# Mutational analysis of a minibinder against CsoR

A lone phenylalanine, surrounded by leucines, marks a helical surface of the copper-sensing transcriptional repressor CsoR. Variants of an 88-residue minibinder were compared at this site. All structures and outcomes were computed predictions, with no experiment behind them.

Target sequence: MTVHASHPDIIKRLKRAAGHLKSTIQMLEDEKACLDIAQQLHAVEKAITNAKRTLIHDHLDHCLEDALHADHTESDKTLSEFKEITKYLG

Starting binder: DSPPVRYVTRMAETDVAIGNFLAEFRPDLVPNIFKVLAKFLRNDKDVKNVKLEERPEEMRYRVVAEVDGKRFKVEFKDGKATLEIKDN

That phenylalanine, target Phe82, met Thr14 and Ile18 from the binder's first helix and Val36 and Phe40 from its second. The binder loop between these helices lay against target His57 and Asp61. Each mutant was made from, and compared with, the parent sequence, meaning the best binder up to that point.

## Arg26 to His

With Arg26 to His introduced in the binder loop, predicted affinity fell. Arginine had rested on target His57 and formed a salt bridge with Asp61. The mutant could not be placed reliably, but the shorter, mostly neutral histidine probably could not maintain that bridge.

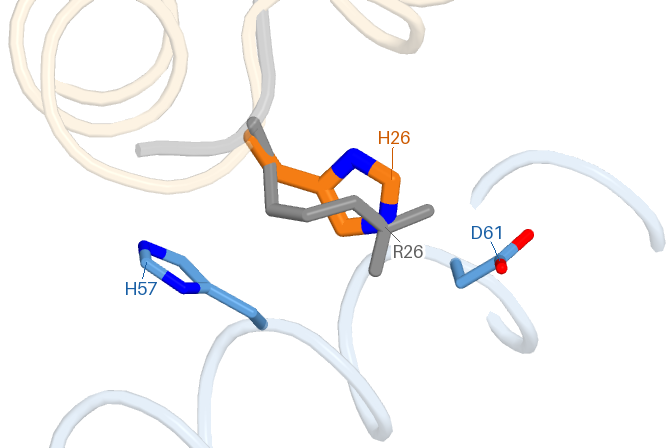
Arg26 to His overlaid on the parent's pose, with the old side chain gray, the new one orange, and target His57 and Asp61 blue. These views use one predicted model apiece and draw its polar contacts as dashes; the text follows the consensus of the predictions, so the two can differ.

## Val36 to Ile and Phe40 to Val

Val36 to Ile with Phe40 to Val seemed to diminish predicted affinity. In the second helix, Val36 had touched target Leu64, Ala67, Leu68 and Phe82, while Phe40 covered target Ser75, Thr78, Leu79 and Phe82. The new pose was uncertain, and neither mutation could be blamed alone.

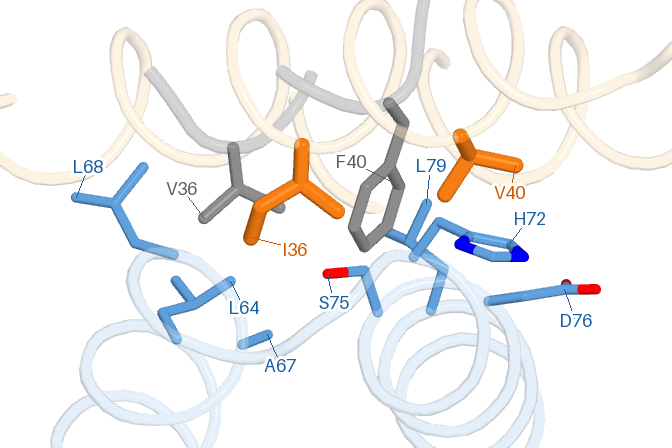
Val36 to Ile and Phe40 to Val, near target Leu64, Leu68, Ser75 and Leu79.

## Tyr7 to Asn and Val36 to Tyr

The mutant combining Tyr7 to Asn and Val36 to Tyr was predicted to bind less tightly than the parent sequence. Tyr7, in the first helix, had hydrogen-bonded to target Asp76 and leaned on Leu79. No dependable structure emerged; asparagine may have fallen short, or the new tyrosine may have crowded the target's leucines.

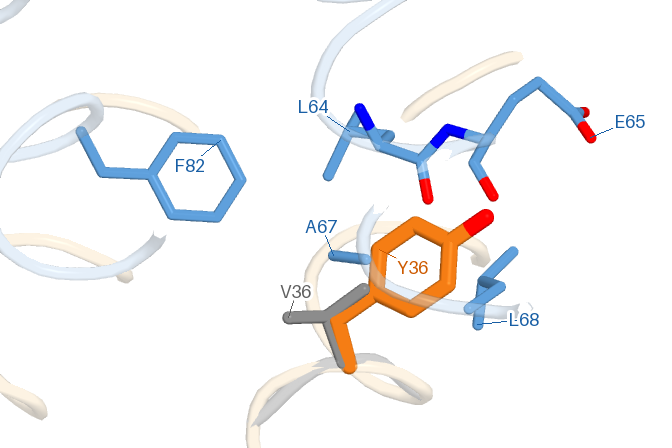
Val36 to Tyr overlaid on the parent's pose, among target Leu64, Ala67, Leu68 and Phe82.

## Phe40 to Ala

Phe40 to Ala amounted to a downgrade in predicted binding. The geometry was unresolved, but a methyl group presumably left bare much of the target surface that the ring had covered between Ser75 and Phe82.

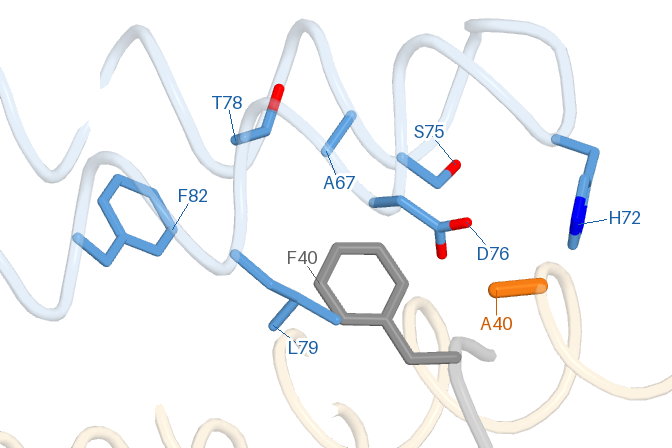
Phe40 to Ala, facing target Ser75, Thr78, Leu79 and Phe82.

## Phe40 to Met

With Phe40 to Met, the modelled complex seemed more loosely bound. No clear pose was obtained. Methionine is hydrophobic but flexible, and in this sequence context it apparently could not stand in for the ring.

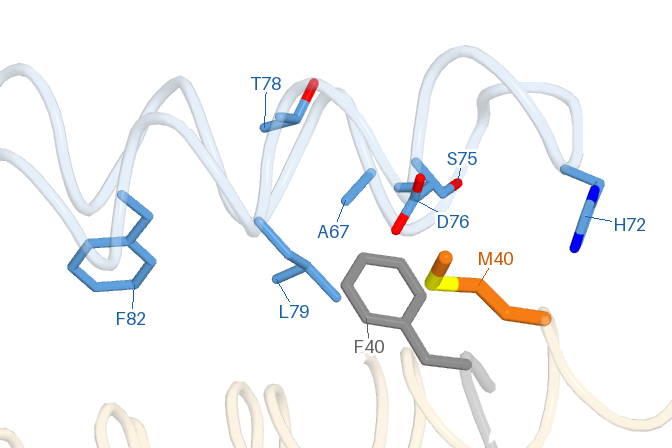
Phe40 to Met, beside target Ser75, Thr78, Leu79 and Phe82.

## Leu29 to Phe

Leu29 to Phe presumably made the binder inferior to the parent sequence in computed binding. This second-helix leucine had lain against target Asp61. A rigid ring may have fitted poorly there, although the model was too uncertain to show it.

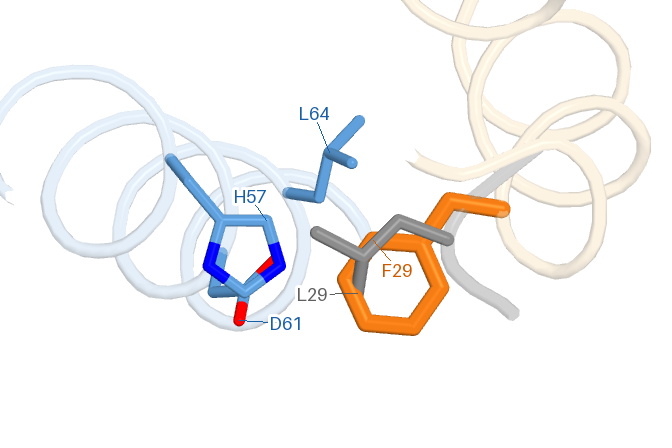
Leu29 to Phe, near target His57, Asp61 and Leu64.

## Arg10 to Glu

With Arg10 to Glu introduced in the first helix, predicted affinity rose sharply. Arginine had only grazed target Lys83, whereas glutamate lay against it and formed a salt bridge. Reversing the charge probably turned repulsion into attraction, outweighing a lost contact between binder Phe40 and target Leu79. This mutant became the parent sequence.

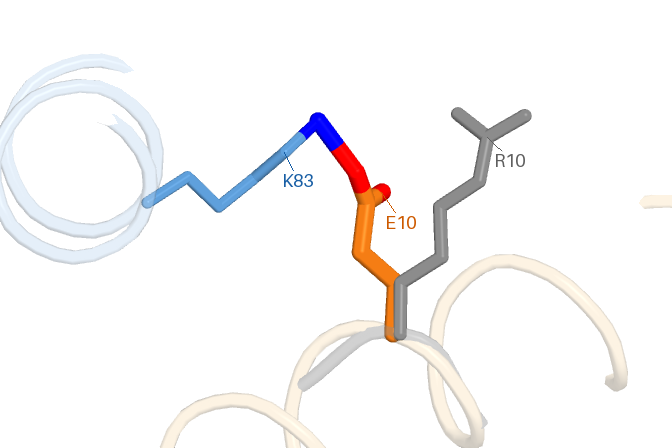
Arg10 to Glu, opposite target Lys83.

## Glu10 to Trp and Ile18 to Val

Glu10 to Trp with Ile18 to Val seemed to diminish predicted affinity greatly. Tryptophan removed the charge paired with target Lys83, and valine shortened a side chain that had touched target Leu60, Phe82 and Thr86. The pose was unreliable, and either loss could have mattered.

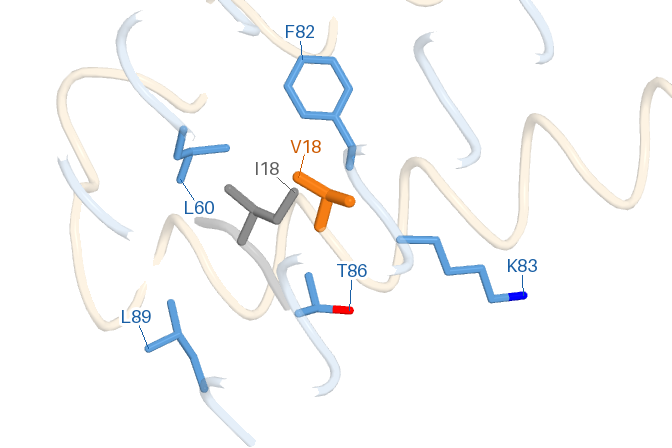
Ile18 to Val, near target Leu60, Phe82 and Thr86.

## Tyr7 to Ile and Ala17 to Phe

The mutant carrying Tyr7 to Ile and Ala17 to Phe was predicted to bind far less tightly than the parent sequence. Isoleucine could not supply the hydrogen bond to target Asp76. Ala17, also in the first helix, had scarcely reached target Thr86 and Leu89, yet a ring might have been too large there. No trustworthy structure settled the matter.

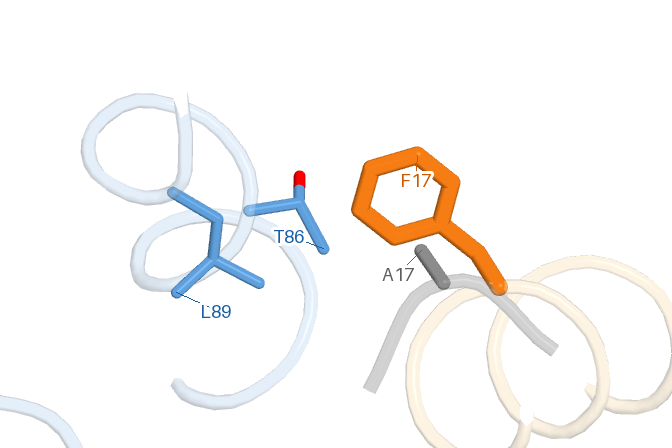
Ala17 to Phe, beside target Thr86 and Leu89.

## Arg26 to Lys

Arg26 to Lys was a downgrade in predicted binding. Lysine still touched target His57 and added a hydrogen bond to it, while binder Phe25 gained contact with target Arg53. However, the salt bridge to target Asp61 disappeared, suggesting that arginine's reach and forked tip mattered beyond its charge.

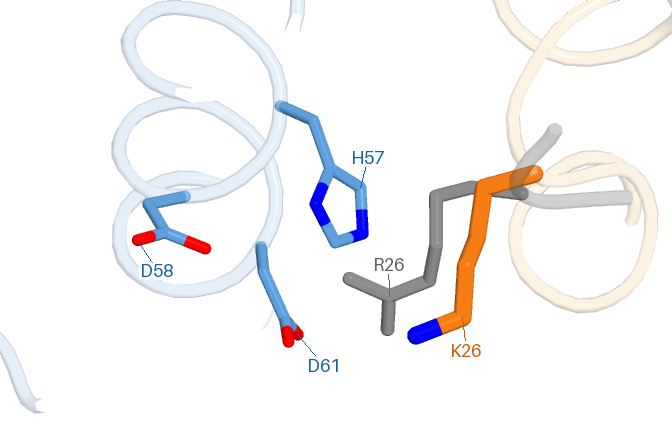
Arg26 to Lys, with target His57, Asp58 and Asp61.

## Phe21 to Val and Leu29 to Phe

With Phe21 to Val and Leu29 to Phe, the modelled complex seemed much more loosely bound. Phe21, in the first helix, had spanned target Arg53, Ile56, His57, Leu60 and Leu89, probably too wide an area for valine. The pose was undetermined, and Leu29 to Phe had already been unfavorable alone, so both may have contributed.

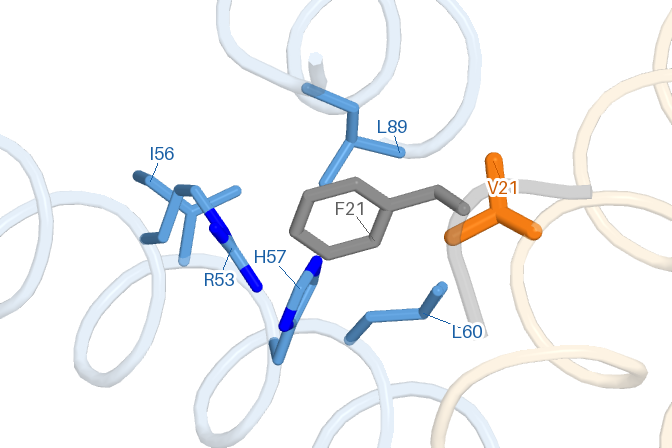
Phe21 to Val, among target Arg53, Ile56, His57, Leu60 and Leu89.

## Ile33 to Leu and Phe40 to Met

Ile33 to Leu with Phe40 to Met presumably made the binder superior to the parent sequence in computed binding. Leu33 kept contact with target Leu64 but left Phe82, and Met40 reached target Leu79 as well as Ser75 and Thr78. Between them on the second helix, Val36 regained contact with target Leu64 and Phe82.

Methionine had been unfavorable earlier, so its effect may have depended on binder Leu33, Glu10 or both. The two mutations were carried forward together.

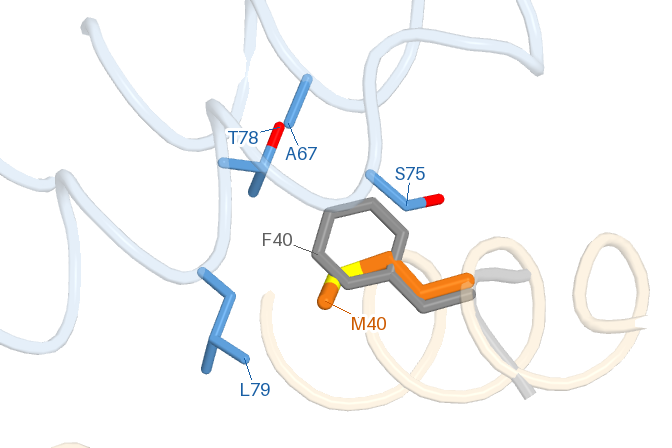
Phe40 to Met, with target Ala67, Ser75, Thr78 and Leu79.

## Asn43 to Tyr

With Asn43 to Tyr introduced in the second helix, predicted affinity held steady. Tyrosine still touched target His72 but lost asparagine's hydrogen bond to its backbone, and binder Val36 slipped off target Leu64 and Phe82. Why these losses cost so little was unclear. Asn43 was retained.

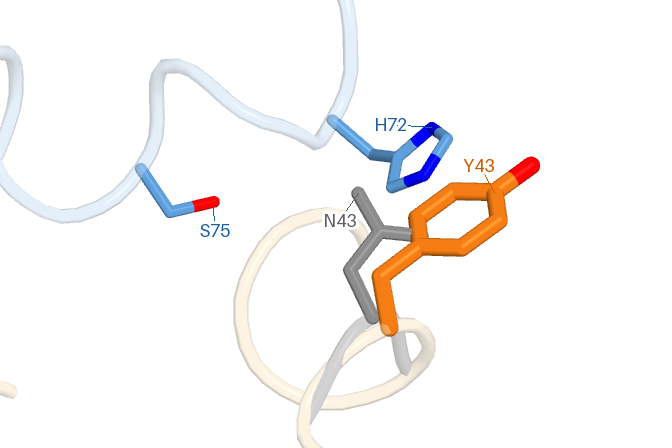
Asn43 to Tyr, near target His72 and Ser75.

## Phe21 to Tyr and Arg26 to Tyr

Phe21 to Tyr with Arg26 to Tyr seemed to diminish predicted affinity. Position 21 lost target Arg53 and His57, and binder Phe25 shifted from the latter to the former. Tyr26 touched both and hydrogen-bonded to the Arg53 backbone, but the bridge to target Asp61 was gone. Either mutation could have been responsible.

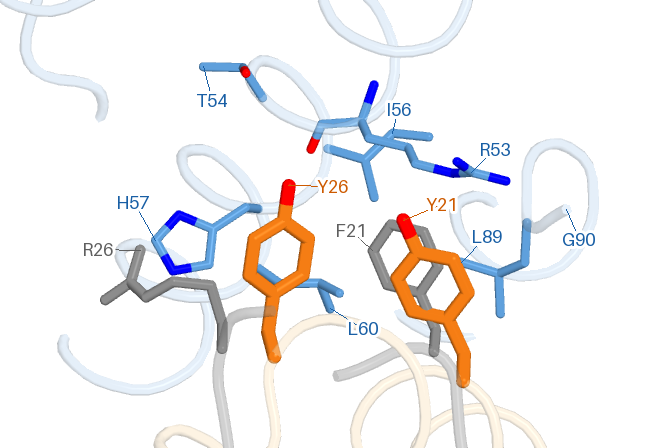
Phe21 to Tyr and Arg26 to Tyr, around target Arg53, Ile56, His57 and Leu60.

## Phe21 to Ile

The Phe21 to Ile mutant was predicted to bind far less tightly than the parent sequence. Although it yielded no credible pose, this single mutation suggested that hydrophobicity alone was insufficient: the surface around target Ile56, Leu60 and Leu89 apparently suited a broad, flat ring.

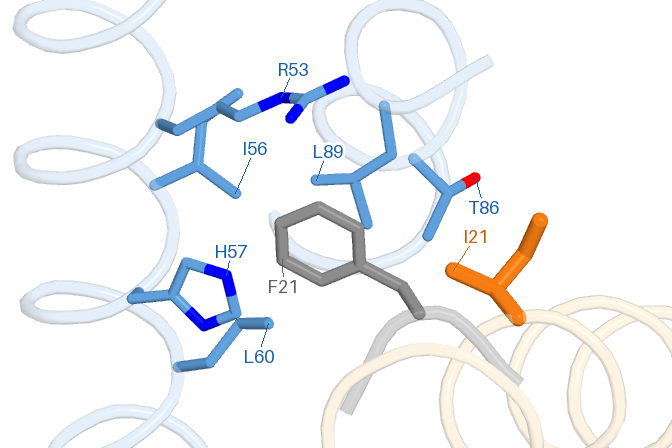
Phe21 to Ile, facing target Ile56, His57, Leu60 and Leu89.

## Phe25 to Gly

Phe25 to Gly was an upgrade in predicted binding. The loop gave up most of this residue's contact with target His57, but the backbone of binder Glu24 now hydrogen-bonded to target Arg53 and His57, and binder Leu22 regained contact with target Leu60. Small, flexible glycine probably let the main chain settle closer. The mutation joined the parent sequence.

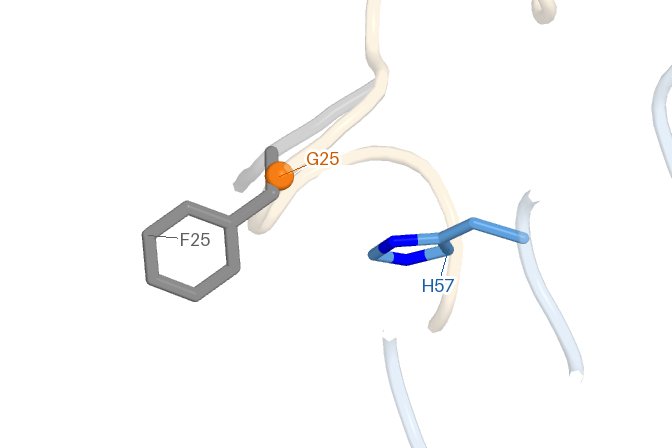
Phe25 to Gly, beside target His57.

## Phe72 to Met

With binder Phe72 changed to Met, the modelled complex seemed about as tightly bound. Neither side chain at this third-strand position made lasting contact with the target, and the parent sequence was kept.

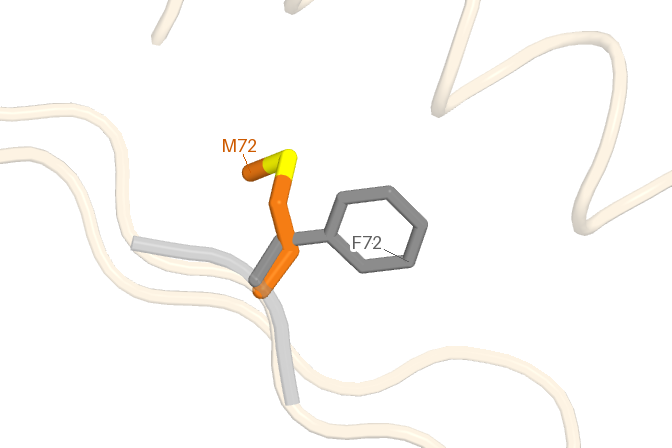
Phe72 to Met, with no target residue close enough to draw.

## Ala17 to Glu and Glu24 to Asp

Ala17 to Glu with Glu24 to Asp presumably left the binder on par with the parent sequence in computed binding. Glu17 rested on target Thr86, while Asp24 kept the backbone hydrogen bonds and added a salt bridge to target Arg53. The cost of stripping water from the charges may have offset these gains. Neither mutation was kept.

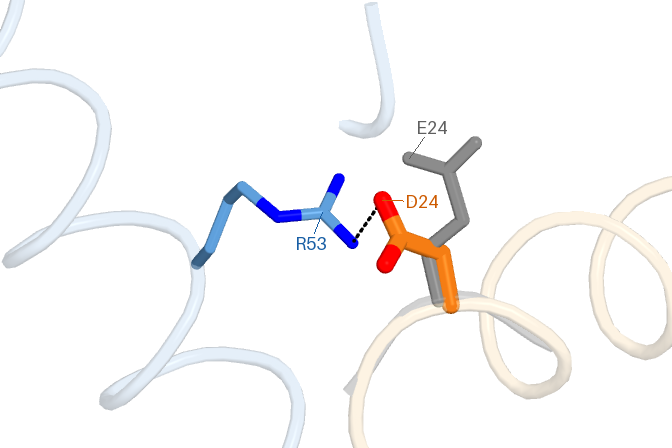
Glu24 to Asp, opposite target Arg53.

## Asn32 to Lys

With Asn32 to Lys introduced in the second helix, predicted affinity was essentially unchanged. Lysine preserved the contacts with target Leu64 and Leu68 and formed a salt bridge to Glu65, perhaps too exposed to water to add much. Asn32 stayed.

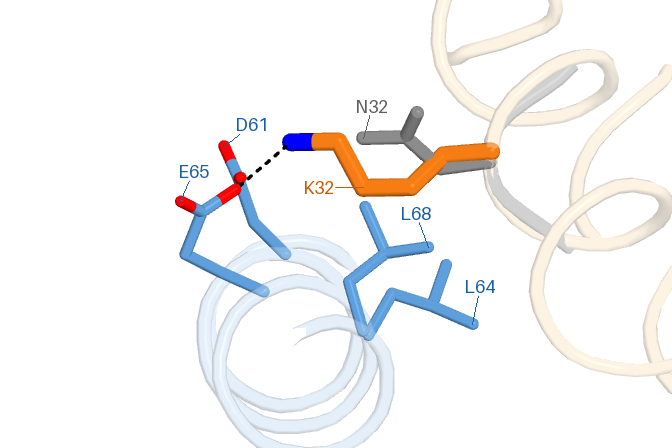
Asn32 to Lys, near target Leu64, Glu65 and Leu68.

## What the predictions favored

The best design carried Arg10 to Glu, Phe25 to Gly, Ile33 to Leu and Phe40 to Met, and was predicted to bind far better than the starting binder.

Final binder: DSPPVRYVTEMAETDVAIGNFLAEGRPDLVPNLFKVLAKMLRNDKDVKNVKLEERPEEMRYRVVAEVDGKRFKVEFKDGKATLEIKDN

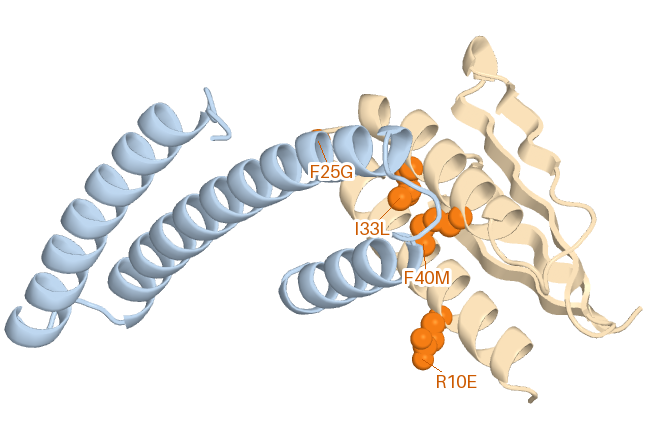
The final complex, with the target pale blue, the binder pale orange and the side chains that differ from the start as orange spheres.

The predictions favored a hydrophobic binder face, built from Ile18, Phe21, Leu33, Val36 and Met40, over target Phe82 and the surrounding leucines. Binder position 21 did best with phenylalanine, whereas Met40 was favored only alongside Leu33 and Glu10. Around this core, the preferred binder offered Glu10 to target Lys83, Arg26 to target Asp61 and Tyr7 to target Asp76, with Gly25 apparently freeing the loop backbone to meet target Arg53 and His57.

The models disfavored branched aliphatic residues at binder position 21, small residues at 40, phenylalanine at 29 and every tested replacement of Arg26. Rings at binder positions 17 and 36 were suspect, though tested only in double mutants. Extra salt bridges to target Arg53 or Glu65 brought no evident predicted gain.